The site on this stress responsive alpha-beta barrel domain-containing protein from Sphingomonadaceae posed a problem of mixed chemistry. A binder had to cover a helical surface where hydrophobic and aromatic side chains lay beside polar ones, with acidic loops at the edge. All structures and effects on binding described here came from computational prediction, and none from a laboratory experiment.

Target sequence: MTTTPLQAAHTAVACWKLNEDNTEAHAAELSGAIEAQIDIPGVVAVEHGPRIAAVDWEGPDKDFDYAMIVRFADLQSVRAYPSHPLHQQLIGTIFYVGDGEVRWYWLDC

Starting sequence of the 87-residue minibinder: NPELDYRLLLLAFEALSVIRKSLKKNPKISLEEVLESAQPIFDKAKEQGFSDEVIEKLKAFVEKVKNEGKVGNDYERGMALLKEVNQ

A model of the two together, with the target as the first chain:
């Protein structure tokens, strides 16, 4: 099966803090919820990972533990994102395994 | 109204976080103490323009979850509140 992949036109970068006492099950739940974002219409790429502890010099923001990058095909998909159940499930998971204080950065790329 | 639904859902998640933290500190914590800890959330709901009726449903939501003694799934809890508010 071959299809032309959707081109990314917009990007969200989101970061938050994690609870210090998370288990492997909590980490797996978060990873699964983040990766499920690819199933939301118009999401074309999802990446995620922890902050790099070795980046410890002055300048870089270090006030987060985890981040994700979500890439969208168009602005319509961006506007629909907050209401999608998979997004809302992820936000709930972030409140469970972290502080819920998600910082969002929205980019035209 | 999807924007209001999302805001209420976030308030519900914040309330569930307060309940979870309260029960961890003191499994026998009183409802009165939990509601006091959640008061900033009720104030935020009023600031965001939610009616007194909706705020009372949010308080009832806190009471229900606290009395059950465990939060469970945050999204399912939040969706149950949204259904009650939007009926």
């Amino acid at each position: 099966m071959t299809t032309t992949p959707l081109q990314a036109a917009h990007t969200a970068v989101a970061c938050w803090k994690l609870n210090e006492d998370n288990t492997e099950a909590h980490a797996a739940e978060l990873s699964g919820a983040i990766e499920a974002q690819i199933d939301i219409p118009g999401v074309v790429a999802v990446e995620h990972g922890p902050r790099i502890a070795a980046v410890d010099w002055e300048g870089p923001d270090k006030d987060f533990d985890y981040a994700m990058i979500v890439r969208f095909a168009d602005l319509q998909s961006v506007r629909a994102y907050p209401s999608h159940p998979l997004h809302q499930q992820l936000i709930g998971t972030i409140f469970y395994v972290g502080d819920g204080e998600v910082r969002w950065y929205w980019l035209d790329c | 109204n999807p924007e209001l639904d999302y805001r209420l859902l976030l308030l519900a998640f914040e309330a569930l976080s307060v309940i979870r933290k309260s029960l961890k500190k003191n499994p026998k914590i009183s409802l009165e103490e939990v509601l006091e800890s959640a008061q900033p959330i009720f104030d935020k709901a009023k600031e965001q323009g939610f009616s007194d009726e909706v705020i009372e449903k949010l308080k009832a939501f806190v009471e229900k979850v606290k009395n059950e003694g465990k939060v469970g799934n945050d999204y399912e809890r939040g969706m149950a509140l949204l259904k009650e508010v939007n009926q």

In the starting model, the binder engaged the target through helices 1 and 4. From helix 1, Tyr6 lay against the target's Pro82, His87 and Gln88 and hydrogen-bonded to His87. Leu9 met Gln88, Phe13 covered Ile91, Gly92 and Phe95, Glu14 touched Phe95, Arg20 rested on Tyr96, and Lys24 formed a salt bridge with Asp21. From helix 4, Asp74 sat against the target's Gly92, and Tyr75 against Gln88 and Gln89. This design served as the first parent sequence.

The substitution E56D left the binder neither more nor less potent in the prediction. Position 56, in binder helix 3, made no lasting contact with the target as either residue, so shortening the acid had little to disturb. The parent sequence was kept.

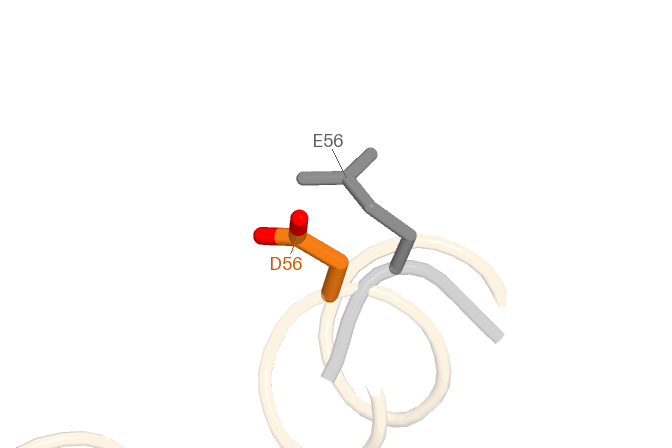
E56D, with no target residue near enough to draw; in the close-ups the old side chain is gray, the new one orange and target residues blue. Only one of the repeated predictions is pictured each time, with dashes for its possible hydrogen bonds; the text counts only contacts that most of the models share.

The F13M candidate brought a large loss of predicted affinity. Met13 still reached the target's Ile91 and Phe95 but no longer covered Gly92, and a new contact between binder Ser17 and Phe95 did not compensate. Glycine leaves a flat opening on a helix, which a ring probably covered better than a flexible chain could.

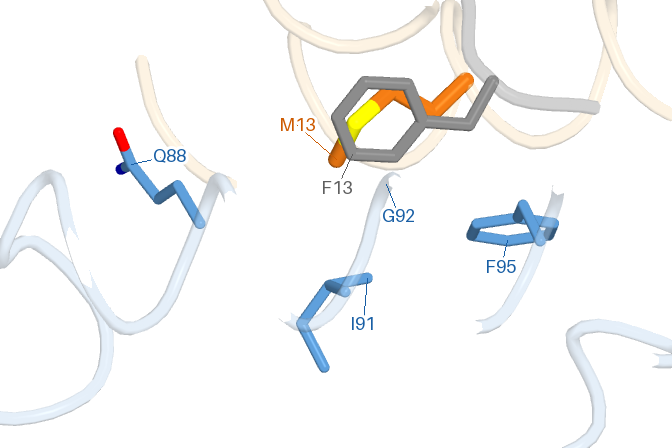
F13M beside the target's Gln88, Ile91, Gly92 and Phe95.

With L10P, the modelled association deteriorated sharply. Leu10, in binder helix 1, had only grazed the target's Ile91 and Phe95, yet the candidate could not be placed reliably. Proline can distort a helix, but losing the leucine side chain may have mattered in itself.

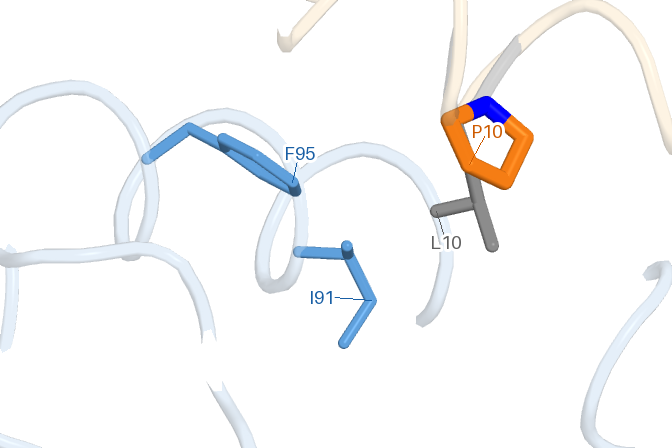
L10P overlaid on the parent's pose, near the target's Ile91 and Phe95.

F13A lowered predicted affinity far below that of the parent sequence, and no dependable binding arrangement emerged. A methyl group presumably left bare most of the target surface that the ring had covered across Ile91, Gly92 and Phe95.

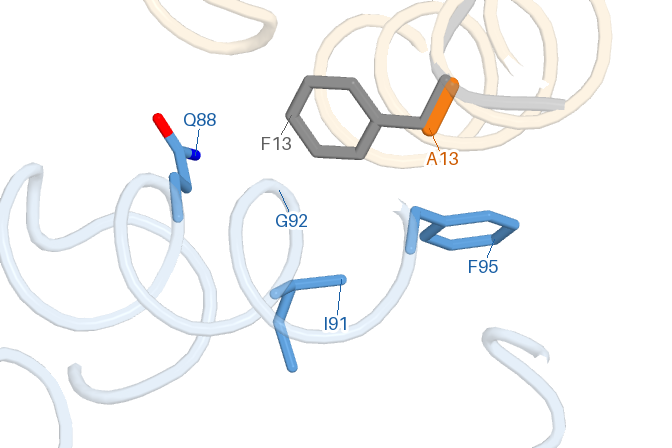
F13A overlaid on the parent's pose, with the target's Gln88, Ile91, Gly92 and Phe95.

For F13W together with D74E, the computed binding outlook was strongly negative. Both binder positions had contacted the target's Gly92, and both side chains grew, which may have crowded that spot. The complex was too uncertain to read, and this pair alone could not show which substitution was responsible.

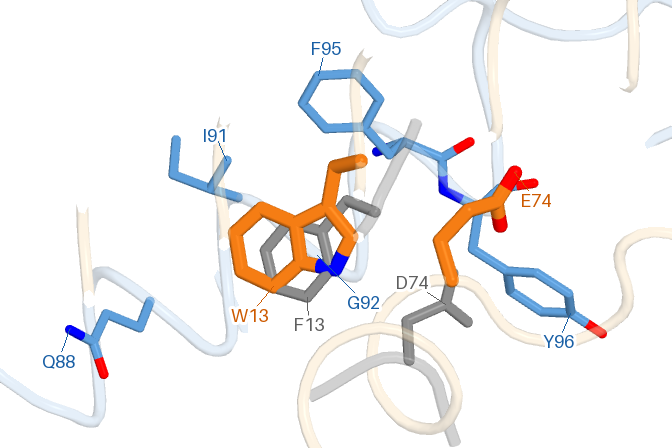
F13W and D74E with the target's Gln88, Ile91, Gly92, Phe95 and Tyr96.

L9Y rendered the binder much less potent in the prediction and left its position on the target unresolved. Leu9 had fitted against the target's Gln88, as had the binder's Tyr6 and Tyr75. A long, rigid ring may have been the wrong shape for that shared space.

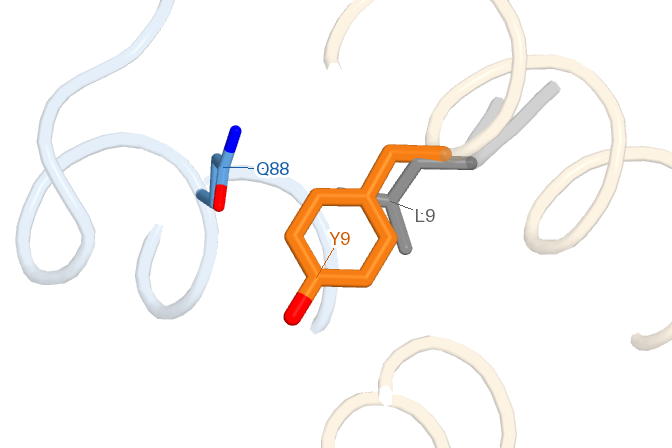
L9Y next to the target's Gln88.

The subtler L9I also produced a large predicted affinity loss, again without a credible complex. Isoleucine matches leucine in size and hydrophobicity but branches closer to the backbone. The result suggested that leucine's particular shape mattered, whether against the target's Gln88 or within the binder's own fold.

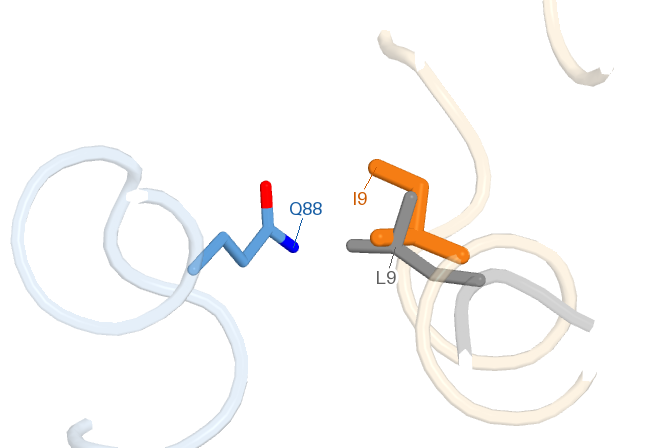
L9I next to the target's Gln88.

With E14V and Y75D combined, the predicted association weakened greatly, and the binder found no reliable placement. Valine, a poor helix former, replaced the glutamate that had touched the target's Phe95, while a short acid replaced the ring lying on Gln88 and Gln89. Either could have contributed.

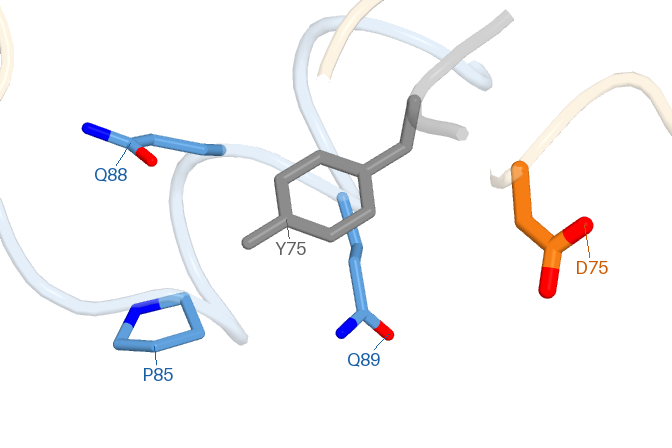
Y75D overlaid on the parent's pose, near the target's Pro85, Gln88 and Gln89.

The candidate carrying F13H and E14L fell far below the parent sequence in computed affinity and gave no trustworthy model. Both binder positions had met the target's Phe95. A smaller, more polar ring at 13 plausibly suited that hydrophobic patch poorly, although its effect was not separated from that of Leu14.

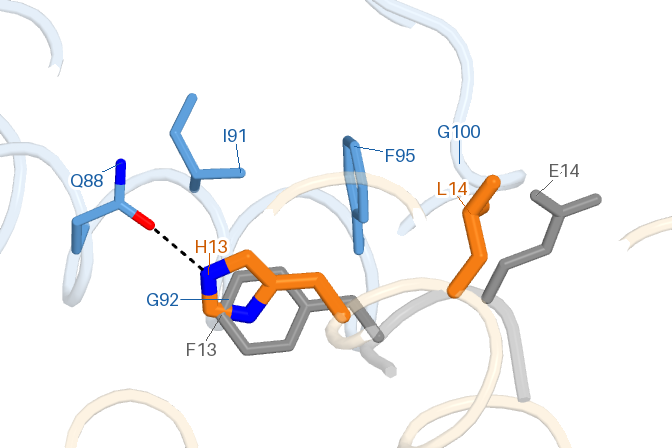
F13H and E14L with the target's Gln88, Ile91, Gly92, Phe95 and Gly100.

The predicted outlook for L10S was strongly negative, with no well-defined complex. Since serine fared as badly as proline, a proline kink could not be the whole explanation at this position. Leu10's faint contacts with the target's Ile91 and Phe95 hardly explained so large an effect; its hydrophobic bulk may have supported neighboring binder side chains.

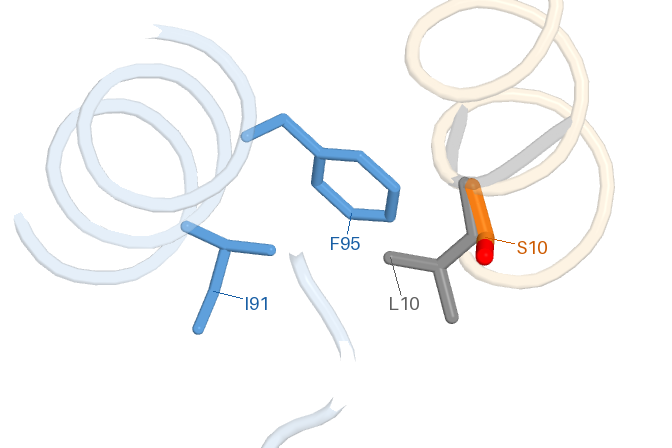
L10S overlaid on the parent's pose, near the target's Ile91 and Phe95.

F13W on its own made the binder far less potent in the prediction, and its placement was again uncertain. Tryptophan was therefore enough to cause a large loss without D74E. Its broad fused rings probably did not fit where phenylalanine had lain over the target's Ile91, Gly92 and Phe95.

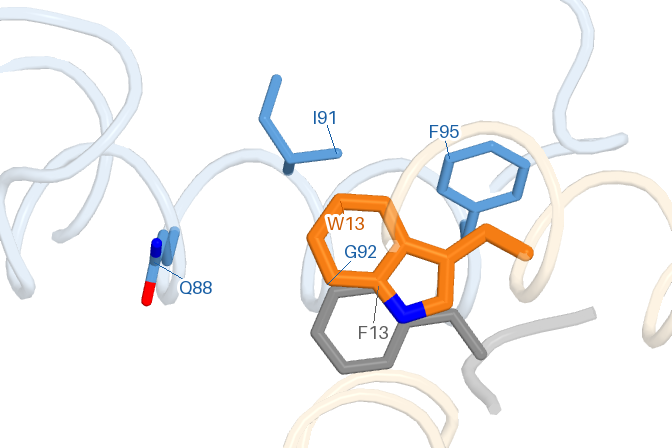
F13W beside the target's Gln88, Ile91, Gly92 and Phe95.

Pairing F13Y with I41V yielded a gain in predicted affinity. Tyr13 preserved the packing on the target's Ile91, Gly92 and Phe95, and added a hydrogen bond to the backbone of Gln88. Position 41, in binder helix 2, had no persistent target contact before or after. Keeping the ring's shape while adding a hydroxyl was the likelier explanation, but neither substitution was tried alone. Both entered the new parent sequence.

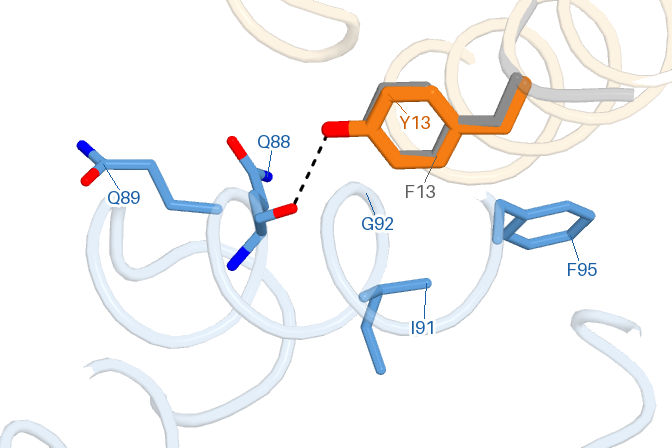
F13Y with the target's Gln88, Gln89, Ile91, Gly92 and Phe95.

With D74F, the modelled association improved. Asp74 had contacted only the target's Gly92, whereas Phe74 also reached Phe95 and Tyr96, so an aromatic ring appeared to suit these neighbors better than a carboxylate. Elsewhere, binder Lys21 came to rest against the target's Asp99 and hydrogen-bonded to its backbone, while binder Glu14 drew away from Phe95. This candidate became the parent sequence.

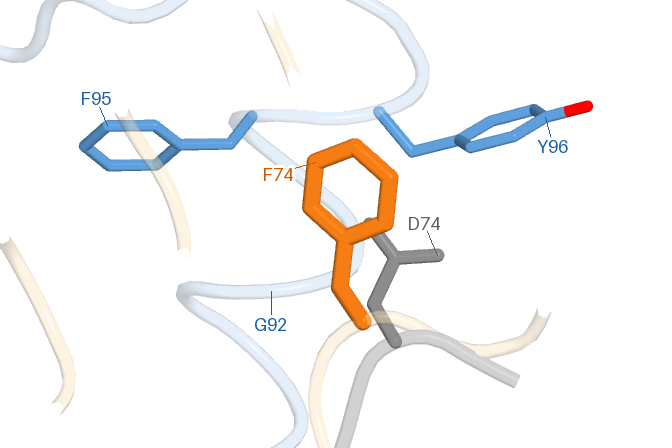
D74F against the target's Gly92, Phe95 and Tyr96.

K21Y with Y75S reduced predicted affinity drastically relative to that parent, leaving no convincing complex. The pair removed both the lysine that had engaged the target's Asp99 and the ring that had covered Gln88 and Gln89. As with Y75D, a small residue at 75 accompanied a large loss, but a second substitution again obscured the cause.

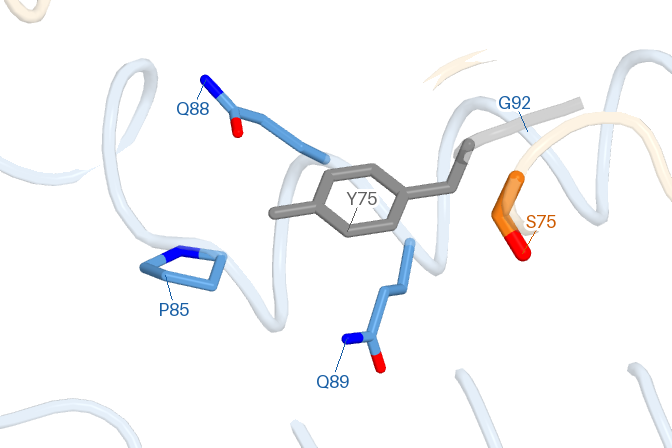
Y75S near the target's Pro85, Gln88, Gln89 and Gly92.

For R20K, the computed binding outlook was positive. In the parent sequence, Arg20 had leaned on the target's Tyr96 and hydrogen-bonded to the backbones of Tyr96 and Gly98. Lys20 kept the positive charge and the interactions with Tyr96 but lost the bond to Gly98, so the contacts did not explain the improvement. R20K was carried forward.

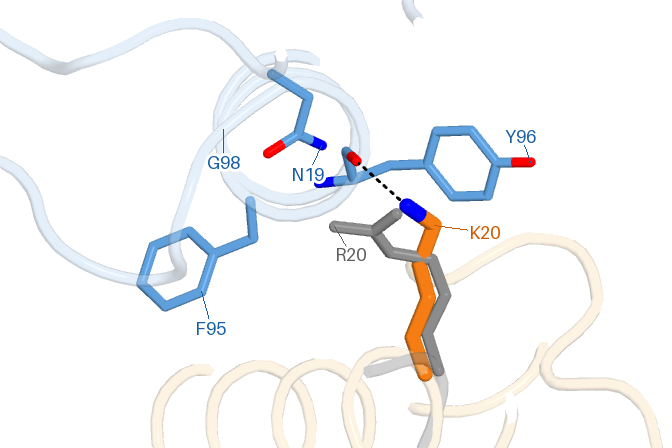
R20K with the target's Asn19, Phe95, Tyr96 and Gly98.

E14L left the binder's predicted potency essentially unchanged. Leu14 packed against the target's Phe95, which Glu14 by then merely brushed, but the closer contact brought no evident benefit. This tolerance pointed toward histidine as the problem in the earlier F13H and E14L pair, although the parent sequences differed. Glu14 was retained.

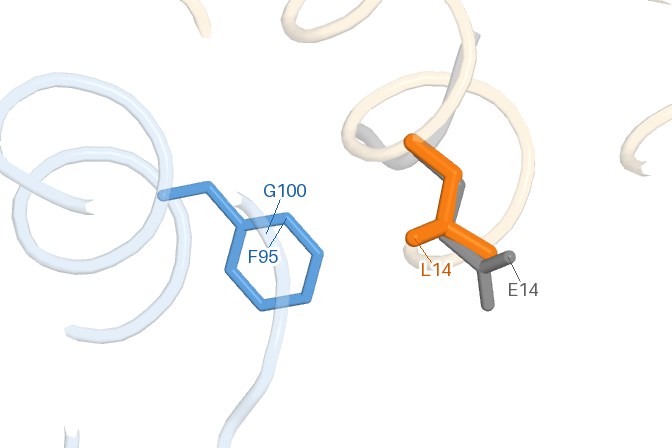
E14L near the target's Phe95 and Gly100.

The Y75F candidate came out about level with the parent sequence in predicted affinity. Phe75 lay against the target's Gln88 and Gln89 just as tyrosine had, suggesting that the ring supplied the contact and the hydroxyl was dispensable. The substitution was not adopted.

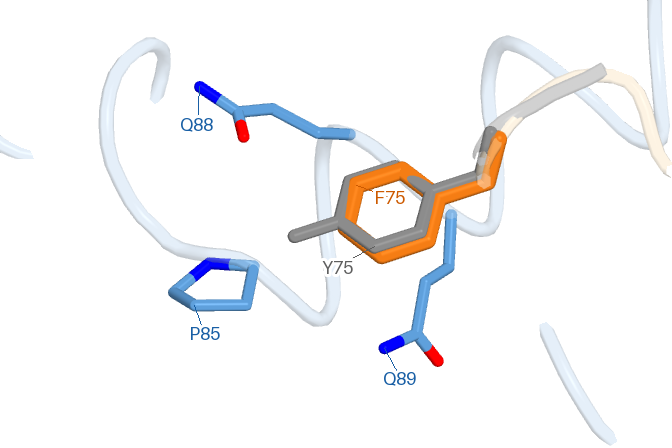
Y75F beside the target's Pro85, Gln88 and Gln89.

The best design overall combined F13Y, R20K, I41V and D74F. It had a confidently modelled interface and was predicted to bind far better than the starting design.

Final sequence: NPELDYRLLLLAYEALSVIKKSLKKNPKISLEEVLESAQPVFDKAKEQGFSDEVIEKLKAFVEKVKNEGKVGNFYERGMALLKEVNQ

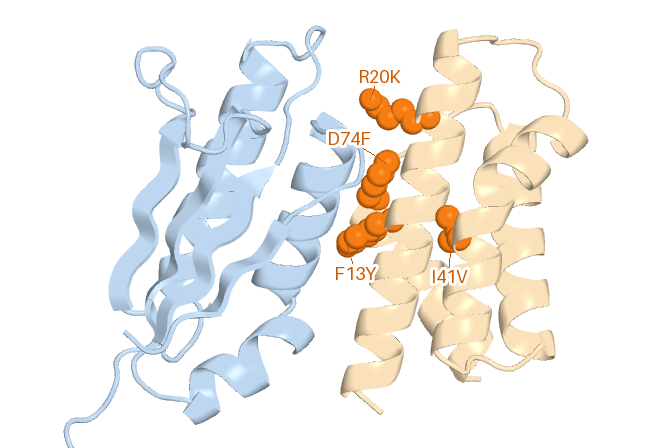
The whole final complex, with the target pale blue, the binder pale orange and side chains that differ from the start shown as orange spheres.

The predictions favored covering the target's Ile91, Gly92, Phe95 and Tyr96 with well-fitted aromatic rings. Binder position 13 called for a six-membered ring, with tyrosine, able to hydrogen-bond to the Gln88 backbone, present in the best design. Phenylalanine was preferred to aspartate at 74, and either tyrosine or phenylalanine served at 75, against Gln88 and Gln89. Leucine was favored at both 9 and 10, while binder Tyr6 held its contacts around the target's His87 but was never varied.

Toward the acidic loops, the favored design placed lysines at binder positions 20, 21 and 24, meeting the target's Tyr96, Asp99 and Asp21 respectively, though only position 20 was changed in isolation. Positions 14 and 56 tolerated leucine and aspartate, respectively, without gain. The predictions argued against methionine, alanine or tryptophan at 13, tyrosine or isoleucine at 9, and proline or serine at 10. On the weaker evidence of paired substitutions, they also discouraged histidine at 13 and small polar residues at 75.